Interviewer: The target is the transcriptional regulator MraZ from Maricaulaceae: MFLYTTENGIDAKGRVSVPASFRAAVASDPLNGIYVWRSFNGPFLEGCGQRLMDEFAEALDEMDPYDDRRVAMERVIFGGARALTFDSTGRISLPREFADYAGLGAKATFVGLGKRFEIWSPEAIAEQAGRDLETARENKHALKPRRRAAGEGV

The starting design is a 66-residue minibinder: SKSDRRTFRRLVREYAATGSSAAARELYRFLRKTSISAEDYLDAMGYAAREGNISLVFFLFLFKSS

The predicted pose of the binder on its target:
């Protein structure tokens, strides 16, 4: 599992240490690295390990090989995600287009989400936290676990 | 149901078009309370893939698998 939130520095060559907990999560994988892509949900990167990619590939293998949906998914995932391998010190080299997309300068914040993770600039994650707080104030039900005994439920 | 399928397709398209956290949250809440067939998930994932939306493909895949 990808756990914890860790902020690491990006060096002048665009390399950043991947958190030790993330490297441990993928330590048994044949890929010595992680998969990363530009998020459609905002100015940040998303990623996963080989295990999730293999699960997705297995699900696709169960589909009819002539199914246009399967072909579309194969192209976008396997053509769009980048495998970023660890160097001898556990760093990855971020493609410039990824760093630019996420607004990464001197630092990157890795956010573990279990089967996947996110990579944010410190500025962008702080801004997102502010928006999440405003949304929570406007809709207080979104902050509480849904319960059948809640006043609006039966 | 036909109504649920229609609503699901609308929410998926809105998420794909905007990429907003509000659209993602609305889709998430719908999927938590509504049973969607495997075939409808695959249709939505195929749509997301043709739009180039890797995030939405994985979002739907992970939700379907949970």
């Amino acid at each position: 599992m990808f756990l914890y939130t860790t902020e690491n520095g990006i060096d002048a060559k665009g390399r950043v240490s991947v958190p030790a907990s993330f490297r441990a999560a993928v330590a048994s994988d044949p890929l010595n690295g992680i998969y990363v892509w530009r998020s459609f949900n905002g100015p940040f990167l998303e990623g996963c390990g080989q295990r999730l990619m293999d699960e997705f590939a297995e699900a696709l293998d169960e589909m009819d090989p002539y199914d246009d949906r399967r072909v579309a998914m194969e192209r976008v995932i396997f053509g769009g995600a980048r495998a970023l391998t660890f160097d001898s010190t556990g760093r990855i080299s971020l493609p410039r287009e990824f760093a630019d997309y996420a607004g990464l300068g001197a630092k990157a914040t890795f956010v573990g989400l279990g089967k996947r993770f996110e990579i944010w600039s410190p500025e962008a994650i702080a801004e997102q936290a502010g928006r999440d707080l405003e949304t929570a104030r406007e809709n207080k039900h979104a902050l509480k676990p849904r319960r059948r005994a809640a006043g609006e439920g039966v | 149901s036909k109504s649920d399928r229609r609503t699901f397709r609308r929410l998926v398209r809105e998420y794909a078009a905007t990429g907003s956290s509000a659209a993602a949250r609305e889709l998430y809440r719908f999927l938590r309370k509504t049973s969607i067939s495997a075939e409808d998930y695959l249709d939505a994932m195929g749509y997301a893939a043709r739009e180039g939306n890797i995030s939405l493909v994985f979002f739907l895949f992970l939700f379907k698998s949970s």

Where do they meet?

Designer: Binder helices 3 and 4 cover a hydrophobic patch formed by target W37, L52, M53, F56, M73, V76 and I77. Beside it lie target R69, which forms salt bridges, and a target loop carrying F40 and N41. None of these binders has been made or assayed; all structures and outcomes are computed.

Interviewer: With the starting design as the parent sequence, what do the binder mutations A16L, S55W and L62Q do?

Designer: A16 grazes target F40. In helix 4, S55 hydrogen-bonds to target E46 and the F40 backbone, and L62 rests on target L52. Predicted affinity decreases sharply, with no reliable pose. Tryptophan probably cannot fit the serine's polar niche, though the other mutations may contribute.

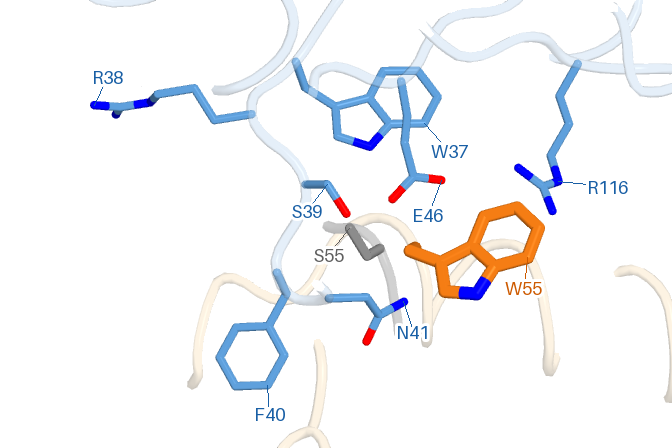
S55W near target F40 and E46, with the old side chain gray, the new one orange and target residues blue. In every panel, a dashed line is a polar contact in that particular model; only those that persist from model to model count as bonds in the text.

Interviewer: And M45I with R50F, in helix 3?

Designer: M45 lies against target M73, while R50 skims target R69 and A72. This design comes out behind in the prediction. I45 keeps its partner and F50 meets target D68, R69 and A72, but the binder shifts and its Y15 loses a hydrogen bond to target N41. The rearrangement may cost more than the ring adds.

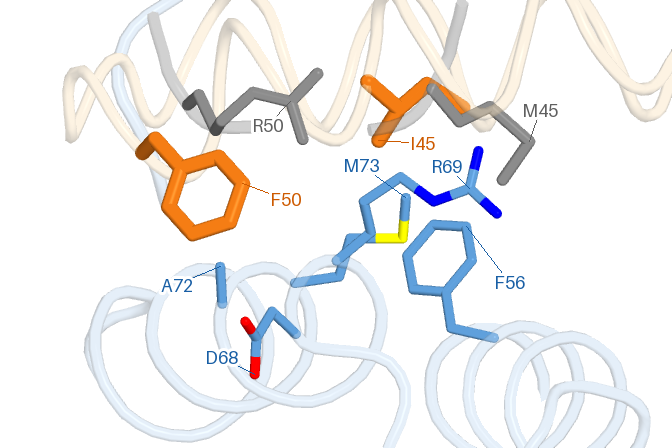
R50F and M45I with target D68, R69, A72 and M73.

Interviewer: What about A49M and F58A?

Designer: A49, in helix 3, sits against target A72, M73 and V76. F58, in helix 4, reaches target W37, L52, M53, F56 and I77. The prediction puts this far behind, without a dependable pose. The pair plausibly crowds one spot while emptying another.

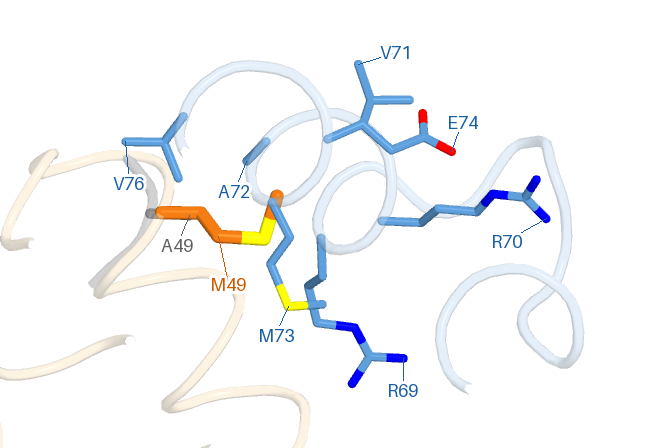
A49M overlaid on the parent pose, near target A72, M73 and V76.

Interviewer: How do D43Y and R50Q fare?

Designer: D43, in helix 3, forms a salt bridge with target R69, which R50 only brushes. Predicted affinity decreases greatly, and the binder's placement becomes uncertain. Losing the aspartate's salt bridge is a likely cause, though R50Q may play a part.

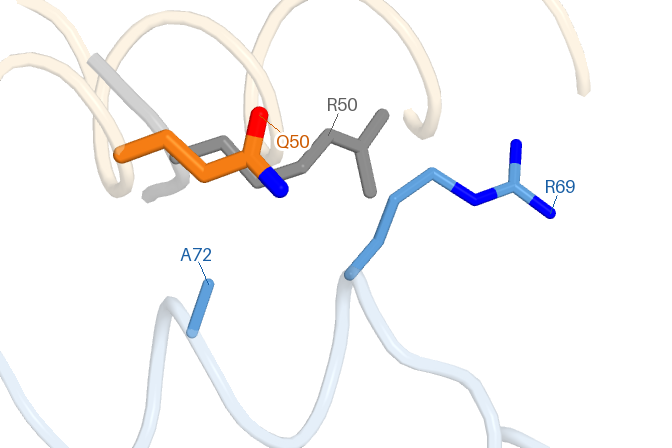
R50Q beside target R69 and A72.

Interviewer: Suppose the mutations are A49W and R50I.

Designer: A49 nestles against target A72, M73 and V76, with R50 at the fringe. The design falls far behind in the prediction. No clear pose emerges, perhaps because tryptophan holds the binder and target helices apart.

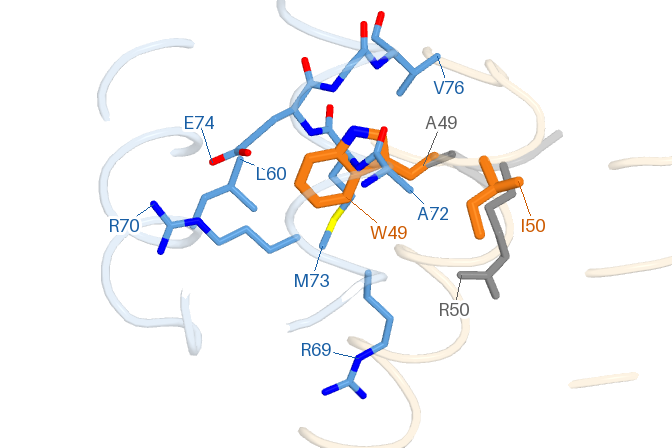
A49W and R50I on the parent pose, with target R69, A72, M73 and V76.

Interviewer: What happens with L42K, R50A and N53L?

Designer: L42, in helix 3, contacts target M63 and R69, R50 is peripheral, and loop residue N53 leans on target F40. Predicted affinity decreases. In a shifted pose, K42 keeps only target M63, A50 grazes target A72, and L53 has no steady partner. Lysine may be unwelcome beside the target's arginine.

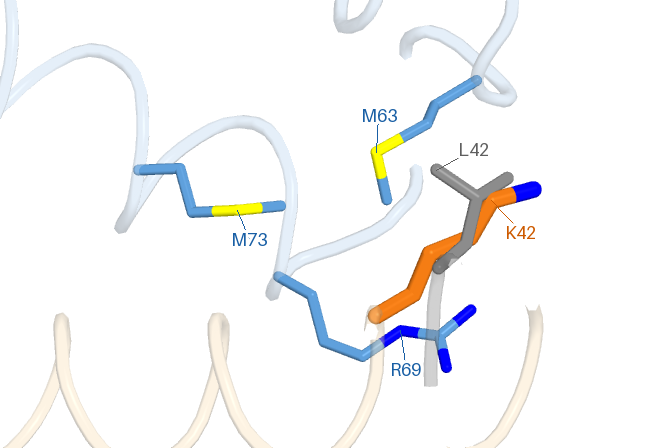
L42K with target M63, R69 and M73.

Interviewer: And Y15F, G19R and M45I?

Designer: Y15, in helix 1, hydrogen-bonds to target N41, loop residue G19 brushes target F40 and N41, and M45 touches target M73. This comes out far behind in the prediction. F15 meets target F40 but lacks the bonding hydroxyl, and R19 approaches target R38, suggesting charge repulsion.

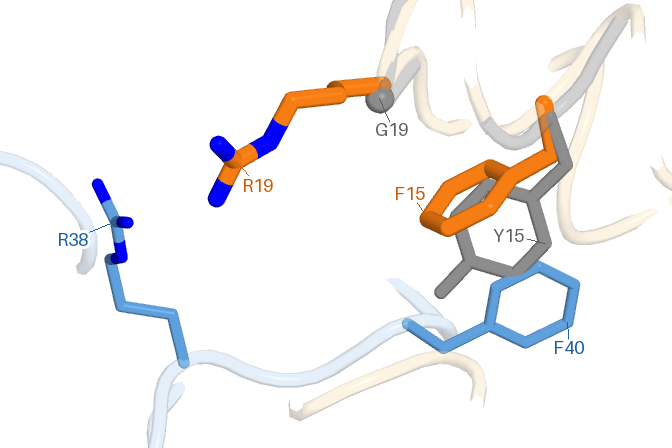
Y15F and G19R near target R38 and F40, with the old binder laid onto the new pose.

Interviewer: What of L42S, M45I and A49N?

Designer: Together, the original residues cover target M63, R69, A72, M73 and V76. There is a large decrease in predicted affinity and no credible pose. Two polar substitutions probably spoil the hydrophobic face of helix 3.

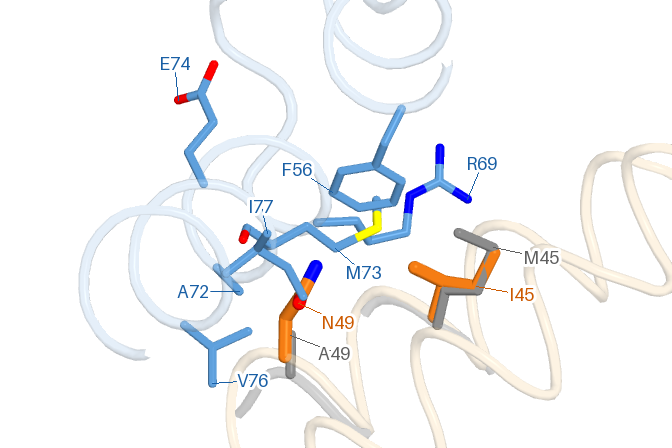
A49N and M45I placed on the parent pose, by target F56, A72 and M73.

Interviewer: How about E39W, N53W and I54W?

Designer: E39, in helix 3, pairs with target R69, and N53 touches target F40. I54, in helix 4, fits among target W37, V76, I77 and G80. The design lands far behind in the prediction, with its pose unresolved. A lost salt bridge and excess bulk could both matter.

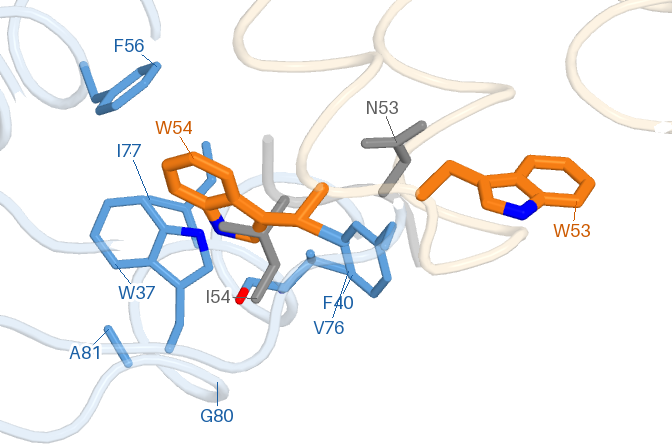
I54W and N53W with target W37, F40, V76 and I77.

Interviewer: What do R29K and A49S change?

Designer: R29, in helix 2, just reaches target N139, and A49 faces target A72, M73 and V76. Predicted affinity goes down. S49 keeps those neighbours, K29 has no stable contact, and binder V57 loses target M73. Serine seems to fit, but its hydroxyl may suit these nonpolar surroundings poorly.

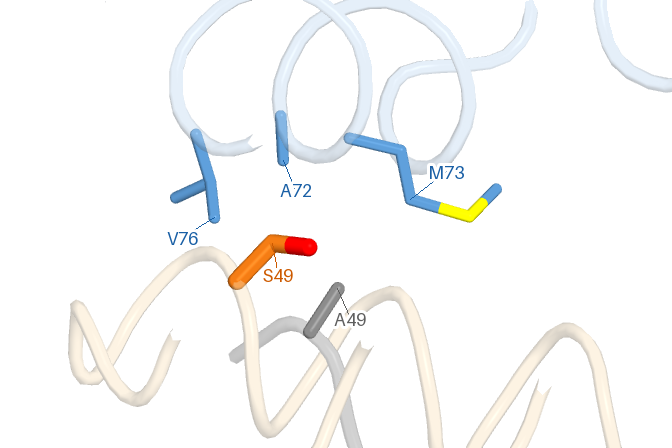
A49S against target A72, M73 and V76.

Interviewer: And K33S with F58W?

Designer: K33, in helix 2, has no regular partner, while F58 sits among target W37, L52, M53, F56 and I77. This design comes out far ahead in the prediction and becomes the parent sequence. W58 keeps the same neighbours and binder S55 gains a hydrogen bond to target S39, although some packing is lost, including A49 on target V76. The larger ring probably fills the pocket better. S33 makes no steady contact, but its share cannot be separated out.

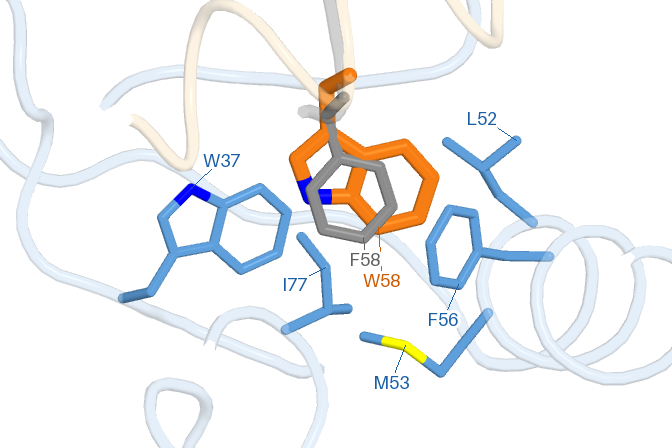
F58W among target W37, L52, M53, F56 and I77.

Interviewer: On that parent sequence, what do L42E and G46W do?

Designer: L42 rests on target M63 and R69, and G46, a helical turn along, skims target R69 and A72. Predicted affinity decreases steeply. W46 lies against target R69, which E42 hardly reaches. The binder shifts and S55 loses its bond to target S39, so bulk here may disturb the wider fit.

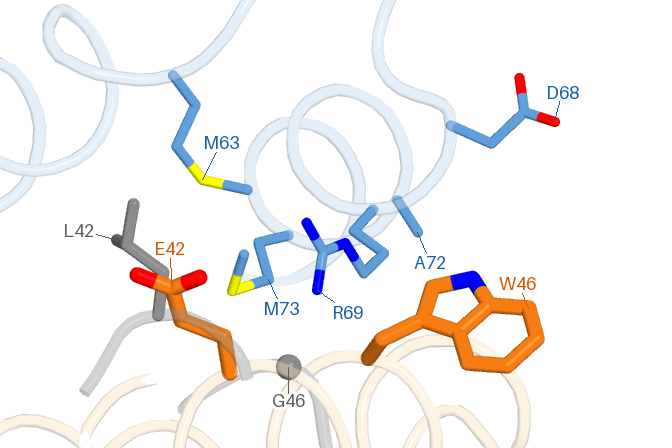
L42E and G46W near target M63, R69 and A72.

Interviewer: What about E39W and V57R?

Designer: E39 makes a salt bridge to target R69, and V57, in helix 4, contacts target F56, M73 and I77. The prediction leaves this far behind, with no trustworthy pose. It likely buries a charge in the hydrophobic patch, besides removing the bridge.

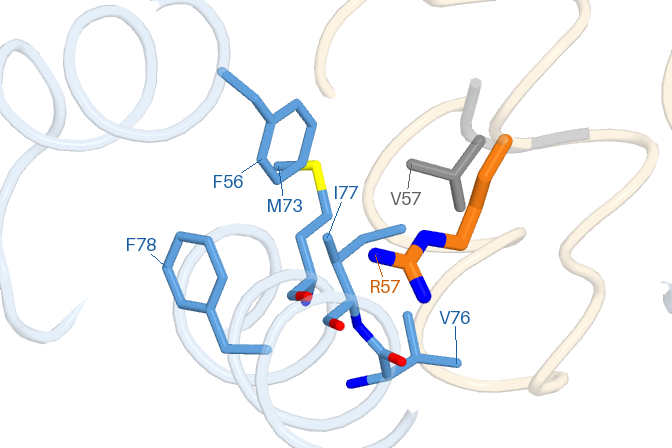
V57R overlaid on the parent pose, among target F56, M73 and I77.

Interviewer: How do Y28F, R32Q and A49I compare?

Designer: In helix 2, Y28 and R32 hydrogen-bond to the backbone of target E152 and G151, respectively. A49 touches target A72 and M73. Predicted affinity drops greatly, and no pose is convincing. Branched isoleucine may be too large, and those hydrogen bonds may also be missed.

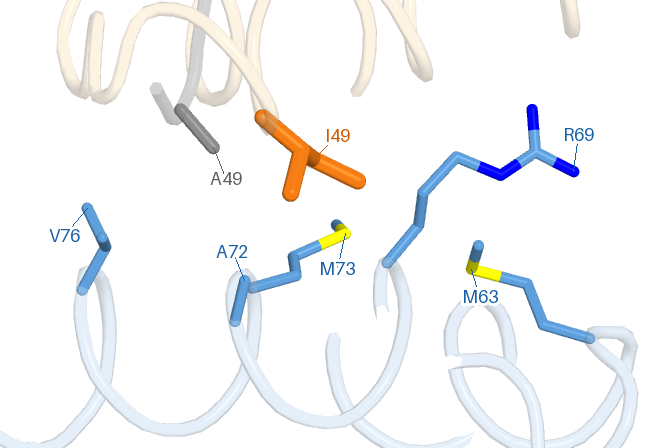
A49I with target A72, M73 and V76.

Interviewer: And D43E, I54L and L62M?

Designer: D43 pairs with target R69, I54 contacts target W37, V76 and I77, and L62 meets target L52. The design comes out far behind in the prediction and lacks a settled pose. Charge and hydrophobic character are preserved, so length or branching apparently matters at one or more of these positions.

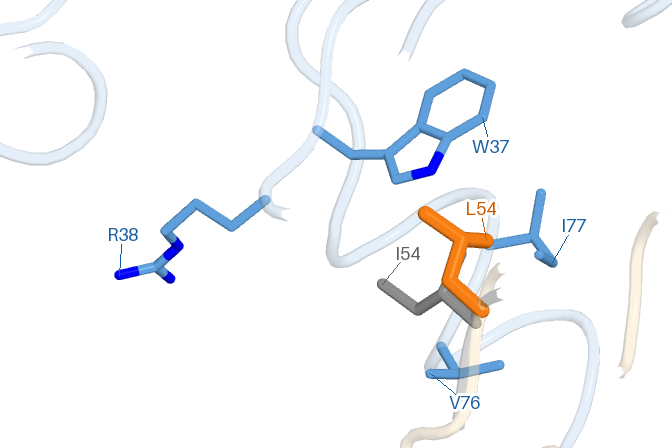
I54L on the parent pose, beside target W37, V76 and I77.

Interviewer: What follows from R25K, G46Y and R50T?

Designer: R25, in helix 2, has no lasting contact, while G46 and R50 graze target R69 and A72. Predicted affinity decreases. Y46 now presses on both, K25 and T50 have no steady partners, and binder V57 loses target M73. Added contact at the edge may loosen the centre.

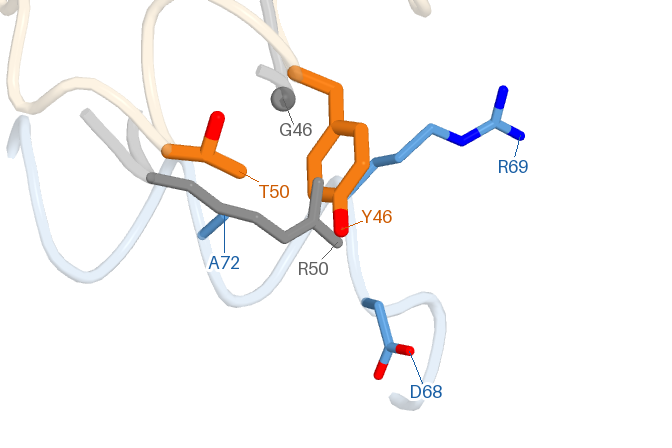
G46Y and R50T with target D68, R69 and A72.

Interviewer: How about L42F with M45L?

Designer: L42 contacts target M63 and R69, and M45 contacts target M73. This falls far behind in the prediction. Both replacements keep those partners, though V57 again loses target M73. The contacts do not explain so large a decrease.

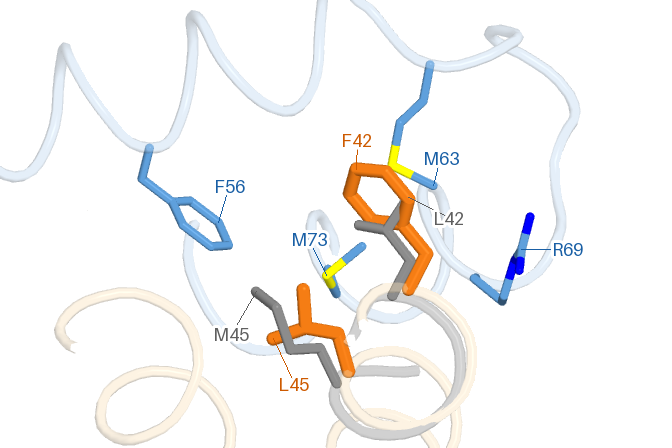
L42F and M45L near target F56, M63, R69 and M73.

Interviewer: What do A49Q and R50M do?

Designer: A49 is tucked against target A72 and M73, and R50 just reaches target R69 and A72. Predicted affinity decreases sharply, and the binder cannot be placed with confidence. Glutamine is both longer and more polar than alanine, which probably suits this tight, nonpolar spot badly, though R50M may contribute.

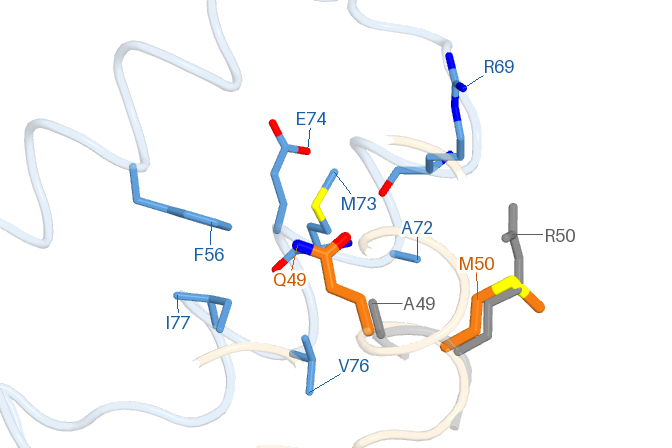
A49Q and R50M overlaid on the parent pose, near target R69, A72 and M73.

Interviewer: And A24L, L42F and S65I?

Designer: A24 in helix 2 and S65 in helix 4 have no steady partners, while L42 lies on target M63 and R69. Predicted affinity increases, and this becomes the parent sequence. F42 contacts target A59 and M63, and binder M45 gains target F56. I65 brushes target L52, E55 and K115, and L24 finds no regular contact. Since L42F comes out far behind when paired with M45L, its value may depend on keeping M45, or the gain may come from the other mutations.

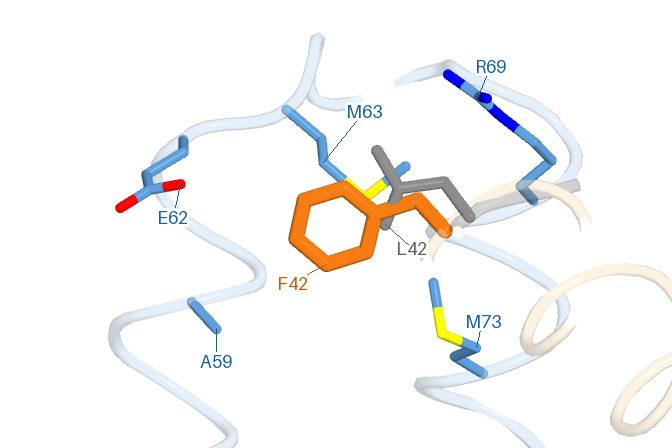
L42F with target A59, M63 and R69.

Interviewer: Which design is the best overall?

Designer: That one, which comes out far ahead of the start in the prediction and has a confidently modelled interface. It carries A24L, K33S, L42F, F58W and S65I: SKSDRRTFRRLVREYAATGSSAALRELYRFLRSTSISAEDYFDAMGYAAREGNISLVWFLFLFKIS

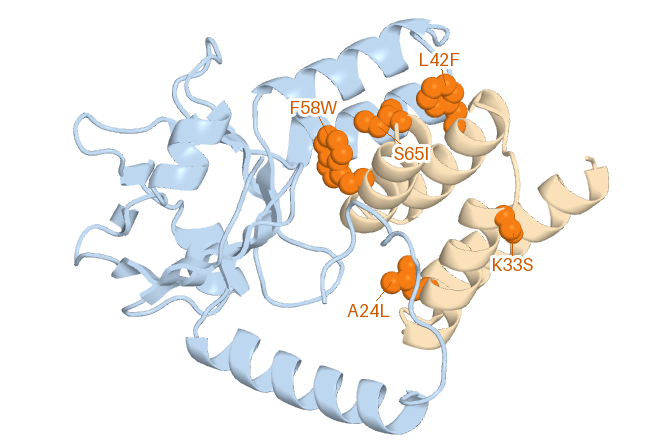
The whole final complex, with the target pale blue, the binder pale orange and the side chains that differ from the start as orange spheres.

Interviewer: So what does this target want from a binder?

Designer: The predictions favor a hydrophobic face on helix 4, centred on a large aromatic at 58, where tryptophan sits among target W37, L52, M53, F56 and I77. Binder I54, V57, F61 and L62 surround it, and the small, polar S55 hydrogen-bonds to target S39, E46 and the F40 backbone. On helix 3, they favor acidic E39 and D43 for target R69, a hydrophobic residue at 42, methionine at 45 and alanine at 49.

They disfavor designs with anything larger or more polar at 49, bulky rings at 46, 54 or 55, a charge at 42 or 57, or an arginine beside target R38. Even conservative swaps can come out far behind. Because every design changes several residues at once, these preferences for single positions remain inferences.